Designing a minibinder against a DUF1428 domain-containing protein

The binder covers a surface where a helix, a methionine- and glycine-rich loop and a strand of the target lie close together. The target is a DUF1428 domain-containing protein, and the binder is a helical chain of 83 residues.

Target sequence: MSYVDGFVIAVPDANREQFIAHARHFDAMFLEFGATRVVECWGDDVPDGKLTDFRRAVQAEPGESVVFSWIEWPDKASRDAGMERIMQDPRMPGAGDMPFDGKRMIFGGFAPVVSLPA

Starting binder: SRKIINALAWFLYLYPEFLGEYGEEYEELAKKLRNFSEEEIEKLLKEFGKKITKEGRKQLRKFLKQMGMSDKEIDEFFEELDR

Folding the sequences together gives this model.
Amino acid sequence: MSYVDGFVIAVPDANREQFIAHARHFDAMFLEFGATRVVECWGDDVPDGKLTDFRRAVQAEPGESVVFSWIEWPDKASRDAGMERIMQDPRMPGAGDMPFDGKRMIFGGFAPVVSLPA
Amino acid sequence: SRKIINALAWFLYLYPEFLGEYGEEYEELAKKLRNFSEEEIEKLLKEFGKKITKEGRKQLRKFLKQMGMSDKEIDEFFEELDR
């Protein structure tokens, strides 16, 4: 059963290129340790909601864009093993070494309950 | 172990509110934690164990599980934290 780690991140527009470089470096590590796909999406058409929206979810400030990201794994066990290895790897960024405010990042693990191929 | 210390550094950075008035201190400490000697880490953990809230301990356990740690490793960590 496949498994997904999902992320929503507020990233300063001025840090877009730093974010992309950071992501290319670290996302390759997920693939090395068993992830099957990693996607980082820069907000393009992110509407303001009446009750809630992506920007409010991460307290995005003026000058920031929302990044929507996920990591696909073959299953939960593979994901847990991969994360354990990543946490030991010296290439793992230090806390606070990200081109965004990690404190406002939200994330979680998700089990796909509907998966329809094209 | 080094993986739990790295996970702890991320926890302290992400969730300083669970340290109450000490949150900002531990948030800044988290950025340097990977460079601490084992002796420095041992001393820090003794102080940390006294300052983290009960809710913080619950959340830290959940976070360590999220980072792939086993229940056995987590239990051993908290036993050492309380020693």

The target's helix runs through R79, M83, E84, M87 and Q88, its loop spans roughly P90 to M105, and its strand carries F107 and G108. Each design makes replacements in the template, the best binder so far, and is compared with it. All structures and outcomes here are computed, not measured.

1. Binder W10 lies against target M92, G94, A95 and M98 and hydrogen-bonds to the P93 backbone. Binder L14 touches target G102 and F107, and binder F63 also meets F107. Are W10->F, L14->I and F63->W tolerated together? Prediction: No, affinity drops. The binder cannot be placed reliably. Phenylalanine lacks tryptophan's hydrogen-bonding ring NH, a plausible cost, but any of the three could be responsible.

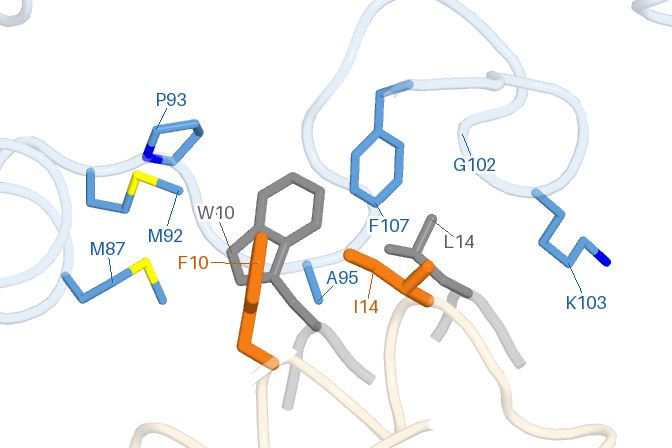
W10->F and L14->I laid onto the template's pose near target M92, P93, G102 and F107, with old side chains gray, new ones orange and target residues blue. Here and below, any dashes link polar atoms that lie close in one sampled model; the text goes by what most predictions agree on, which may be fewer bonds.

2. Binder L14 rests against target G102 and F107. Does L14->F alone improve, impair or maintain binding? Prediction: It likely maintains it. F14 keeps those contacts and reaches target M105. The spot seems to have room for a flat ring without rewarding it, and the template keeps leucine.

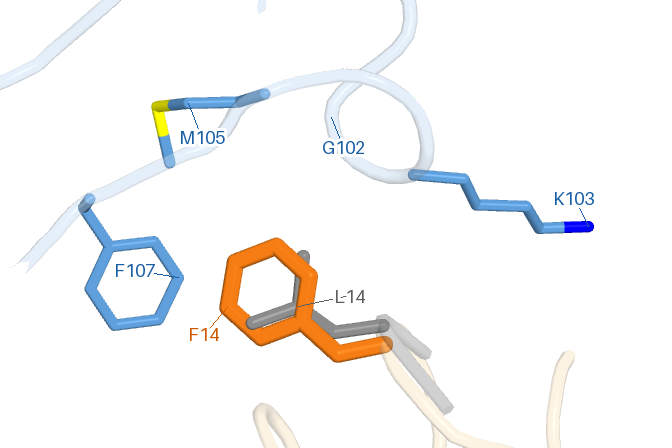
L14->F beside target G102, M105 and F107.

3. Binder L14 touches target G102 and F107, while binder M67 lies against target M83 and M87. Should L14->I with M67->H be a priority to make? Prediction: No, expected binding falls. No dependable pose emerges. A polar histidine may sit badly between methionines, or isoleucine's early branch may fit poorly. Both designs containing I14 do worse, but neither tests it alone.

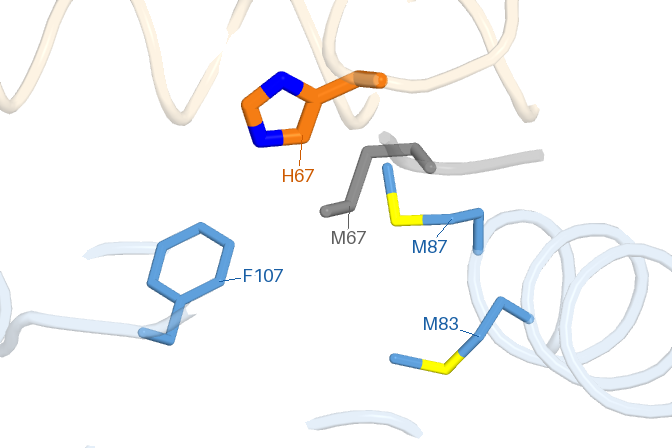
M67->H beside target M83, M87 and F107.

4. Binder Y13 covers target A95, G96, M98 and G102, hydrogen-bonding to the G102 backbone. Binder F63 meets target F107, and binder G68 only grazes the target helix. Can the binder take Y13->N, F63->Y and G68->A? Prediction: No, it loses affinity. Its position becomes uncertain. Lost nonpolar surface at 13, an added hydroxyl at 63 and a stiffer loop at 68 are all possible causes.

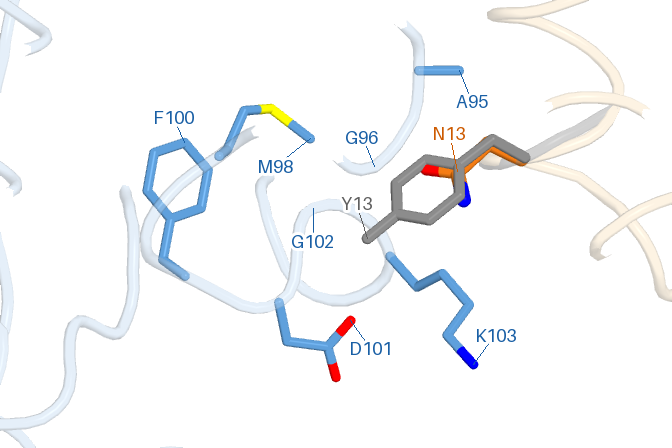
Y13->N laid onto the template's pose near target A95, G96, M98 and G102.

5. Binder A9 and K31 each brush target A95, and binder L14 contacts target G102 and F107. What do A9->Y, L14->W and K31->Y do to binding? Prediction: They likely impair it. The model settles on no clear arrangement. Three large rings may crowd the target loop, though their effects cannot be separated.

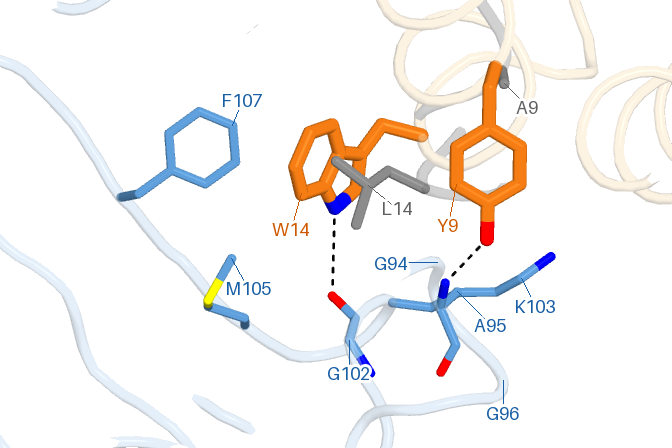
L14->W and A9->Y near target G94, A95, G102 and F107.

6. Binder A9 makes only glancing contact with target A95. Is A9->F by itself worth prioritizing? Prediction: No, computed binding weakens. Again there is no trustworthy pose, this time from a single replacement. Position 9 probably lies too close to the target loop for a ring, which would also fit the result with tyrosine in design 5.

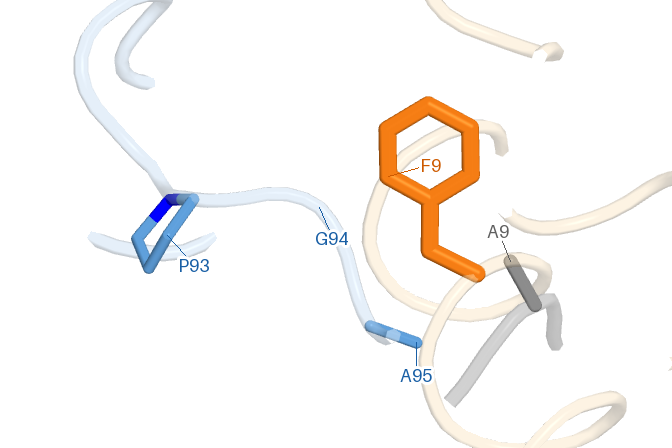
A9->F beside target P93, G94 and A95.

7. Binder Q66 hydrogen-bonds to target R79 through its backbone. Is Q66->F tolerated without loss of affinity? Prediction: Yes, and affinity even improves. F66 keeps the backbone bond and settles against target R79, F107 and G108. Elsewhere, binder R2 gains target Q88, while binder M67 loses target M83 and binder M69 loses target M87. The ring probably helps by covering nonpolar surface that glutamine leaves unused. This design becomes the template.

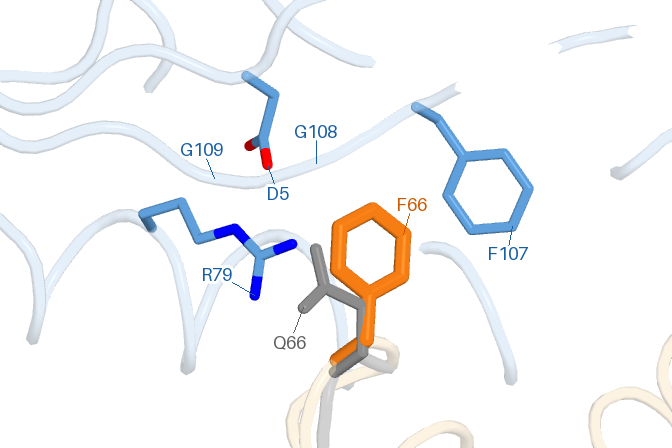
Q66->F beside target R79, F107 and G108.

8. Binder R2 now leans on target Q88. Does R2->Q strengthen, weaken or preserve binding? Prediction: It likely preserves it. Q2 only skims target M87 and Q88, so the arginine's contact appears to be worth little. The template is unchanged.

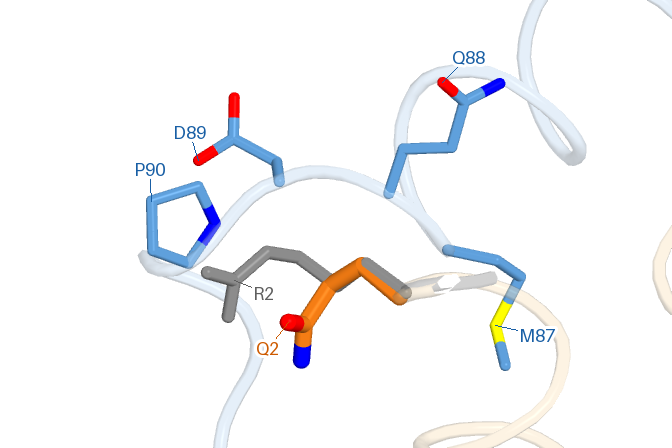
R2->Q near target M87 and Q88.

9. Binder E27 forms a salt bridge with target K103, and binder F66 sits against target R79, F107 and G108. Should E27->Q with F66->I move up the queue? Prediction: No, expected binding falls sharply. The complex has no reliable pose. Glutamine removes the charge that pairs with K103, and isoleucine puts a branch near the backbone where the ring was. Either or both could explain the loss.

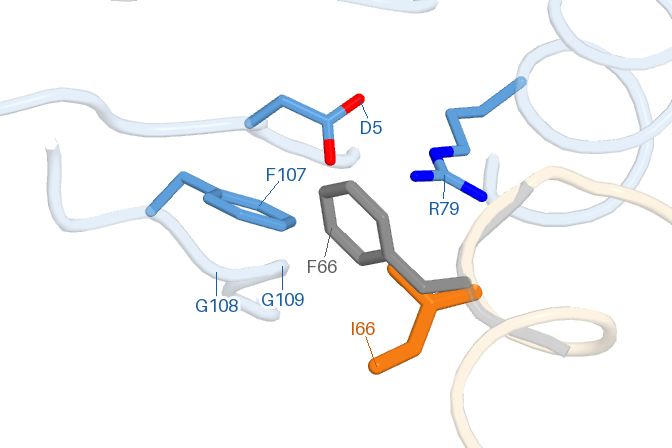
F66->I beside target R79, F107 and G108.

10. In this template, binder Y13 touches target A95, G96, G102 and K103 and bonds to the G102 backbone. Binder D-free helix 5 places E73 near the like-charged target E84. Does affinity survive Y13->L and E73->T? Prediction: Yes, it is about unchanged. L13 retains only A95, and T73 hardly reaches E84. Binder K3 loses its salt bridge to target E84, while binder K31, R34 and M69 gain contacts with target G96, P93 and M87, respectively. Gains and losses may cancel, and the tyrosine's hydrogen bond looks dispensable. Neither replacement is kept.

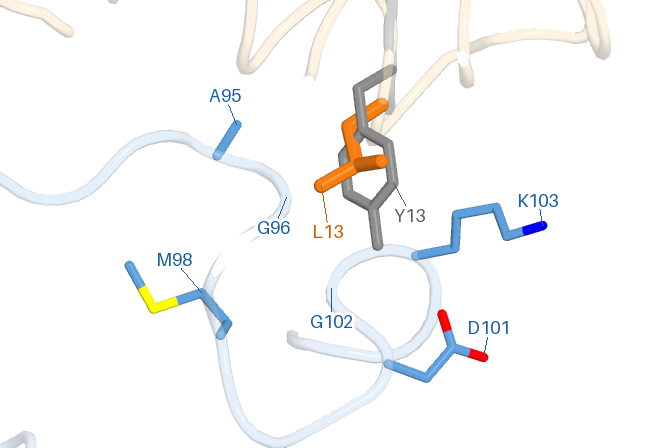
Y13->L beside target A95, G96, G102 and K103.

11. Binder Y15 just grazes target F107, and binder M69 has no steady target contact. How do Y15->R and M69->L affect binding? Prediction: They likely improve it greatly. R15 hydrogen-bonds to the backbone of target K103 and M105 and lies against F107. Binder L14 gains contact with target G102 and M105, and binder W10 with target P93, while binder Y13 lets go of target G102 and K103. Arginine's long, donor-rich side chain suits exposed backbone carbonyls, making it the likelier cause, although L69, still off the interface, is not tested separately. Both enter the template.

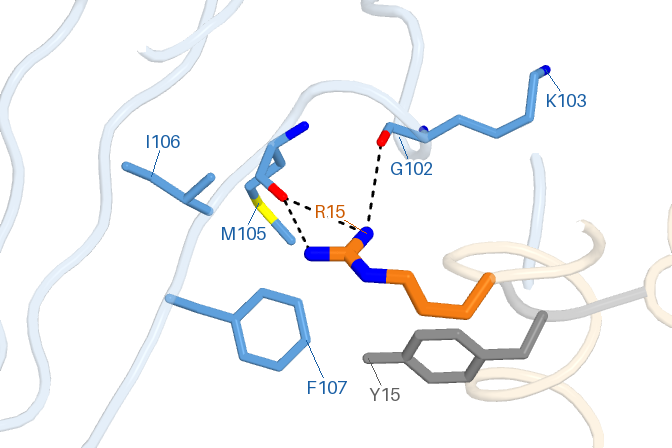
Y15->R beside target K103, M105 and F107.

12. Binder F66 contacts target R79, F107 and G108. Does F66->L deserve priority? Prediction: Not particularly, as computed binding is about the same. L66 keeps the backbone bond to R79 and the contact with F107, but gives up the other packing. Nonpolar contact with F107 may therefore matter more than a ring as such. The template retains F66.

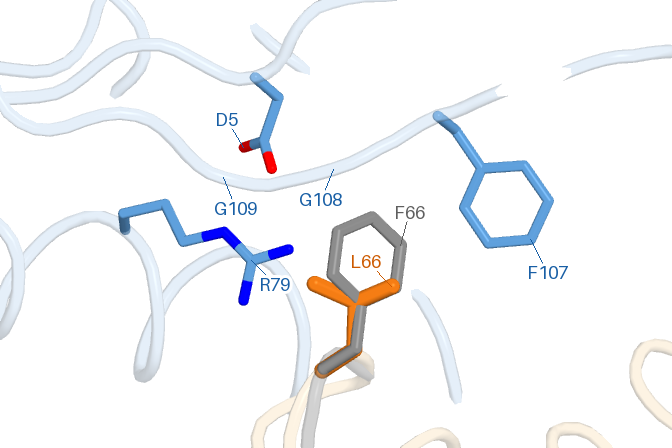
F66->L beside target R79, F107 and G108.

13. Binder R15 bonds to the backbone of target K103 and M105, binder R34 bonds to that of target M92, and binder F66 lies by target R79, F107 and G108. Are R15->I, R34->N and F66->W tolerated? Prediction: No, much affinity is lost. The binder's placement is unresolved. Isoleucine cannot make R15's side-chain hydrogen bonds, asparagine has less reach than arginine, and tryptophan may be too large, but the share of each is unknown.

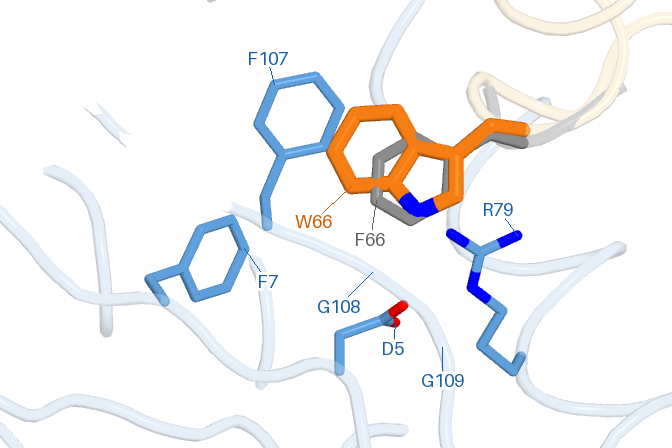
F66->W near target D5, R79, F107 and G108.

14. Binder A7 lightly touches target M87, while binder F66 covers target R79, F107 and G108. Do A7->Y and F66->Q improve, impair or maintain binding? Prediction: They likely impair it severely. Y7 gains target M87 and Q88, but Q66 keeps only the backbone bond to R79. Binder W10 shifts from target P93 and G94 toward M87, and binder Y13 regains target G102. Undoing the replacement from design 7 probably explains part of the drop, and the bulk of Y7 may add to it.

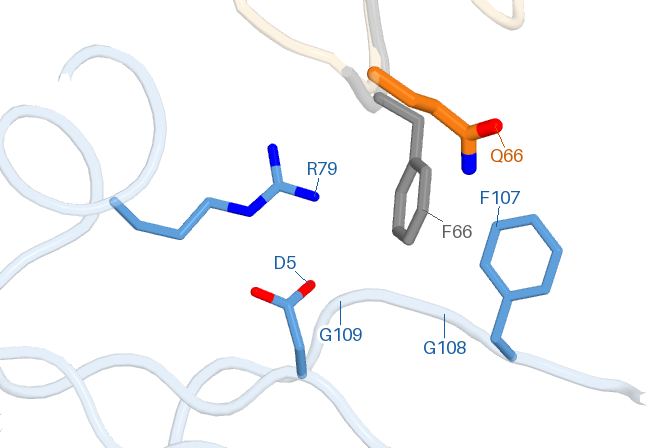
F66->Q beside target R79, F107 and G108.

15. Neither R2 nor E79 of the binder holds a steady target contact in this template. Is there reason to favor R2->E with E79->K? Prediction: No particular reason, since expected binding holds level. E2 brushes target M87 and Q88, and K79 stays off the interface. Binder R34 gains a bond to the target P90 backbone, while binder W10 loses target P93. Both reversed charges seem too peripheral to matter, and the template stands.

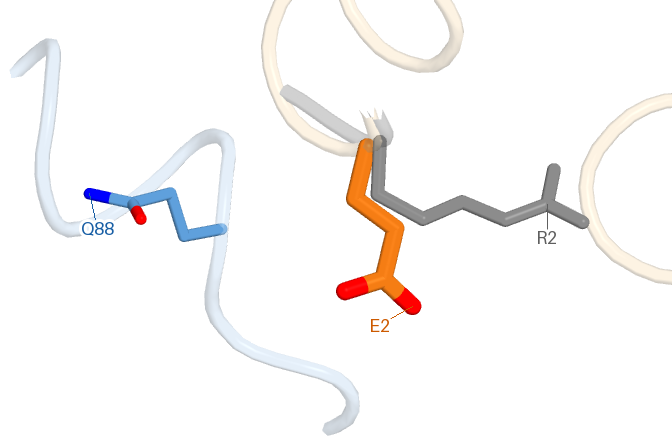
R2->E near target Q88.

16. Binder R2 and L19 have no lasting target contacts, and binder E73 sits near target E84. Are R2->E, L19->M and E73->D tolerated without loss of affinity? Prediction: Yes, and affinity rises. E2 skims target M87 and Q88, M19 stays off the interface, and D73 remains near the like charge of E84. Binder R15 adds a backbone bond to target G102 and binder R34 one to target P90, while binder W10 loses target P93. The replaced residues' own contacts do not explain the gain, which may be indirect. All three are carried forward.

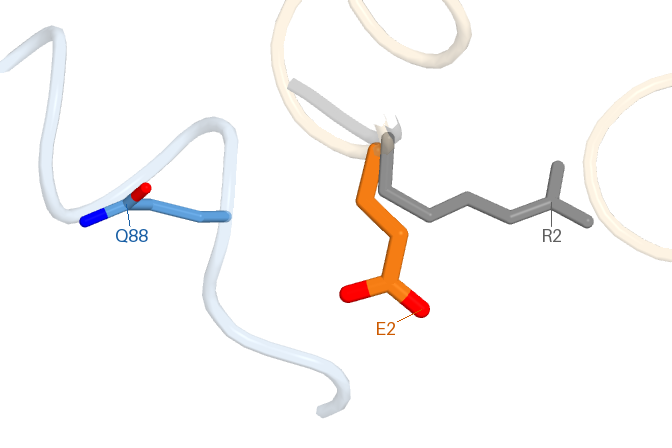
R2->E in this design, near target Q88.

Design 16 is the best overall, with a confidently modelled interface and predicted binding far better than the start. It carries R2->E, Y15->R, L19->M, Q66->F, M69->L and E73->D.

Final binder: SEKIINALAWFLYLRPEFMGEYGEEYEELAKKLRNFSEEEIEKLLKEFGKKITKEGRKQLRKFLKFMGLSDKDIDEFFEELDR

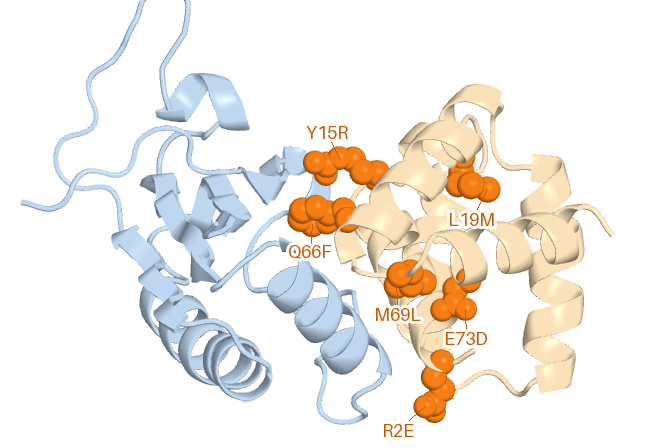
The final complex, with the target pale blue, the binder pale orange and side chains that differ from the start as orange spheres.

What does this target want? The predictions favor nonpolar cover around target F107 and hydrogen bonds to the backbone of the target loop. The clearest evidence is at binder position 66, where phenylalanine beats glutamine and leucine does about as well as phenylalanine. At binder position 15 they favor arginine, which reaches target G102, K103 and M105, though it arrives alongside another replacement. Binder position 14 accepts leucine or phenylalanine.

The modelled interface also rests on binder W10 and R34 along the target loop, F63 against target F107, M67 against target M83 and M87, and salt bridges from binder K3 to target E84 and binder E27 to target K103. None is replaced alone, so keeping them is the cautious choice. Binder position 2 is permissive, and 13 appears to accept leucine.

The predictions argue against an aromatic ring at binder position 9 and a return to glutamine at 66. Isoleucine or tryptophan at 14 or 66 also warrants caution, though these appear only in combination with other replacements.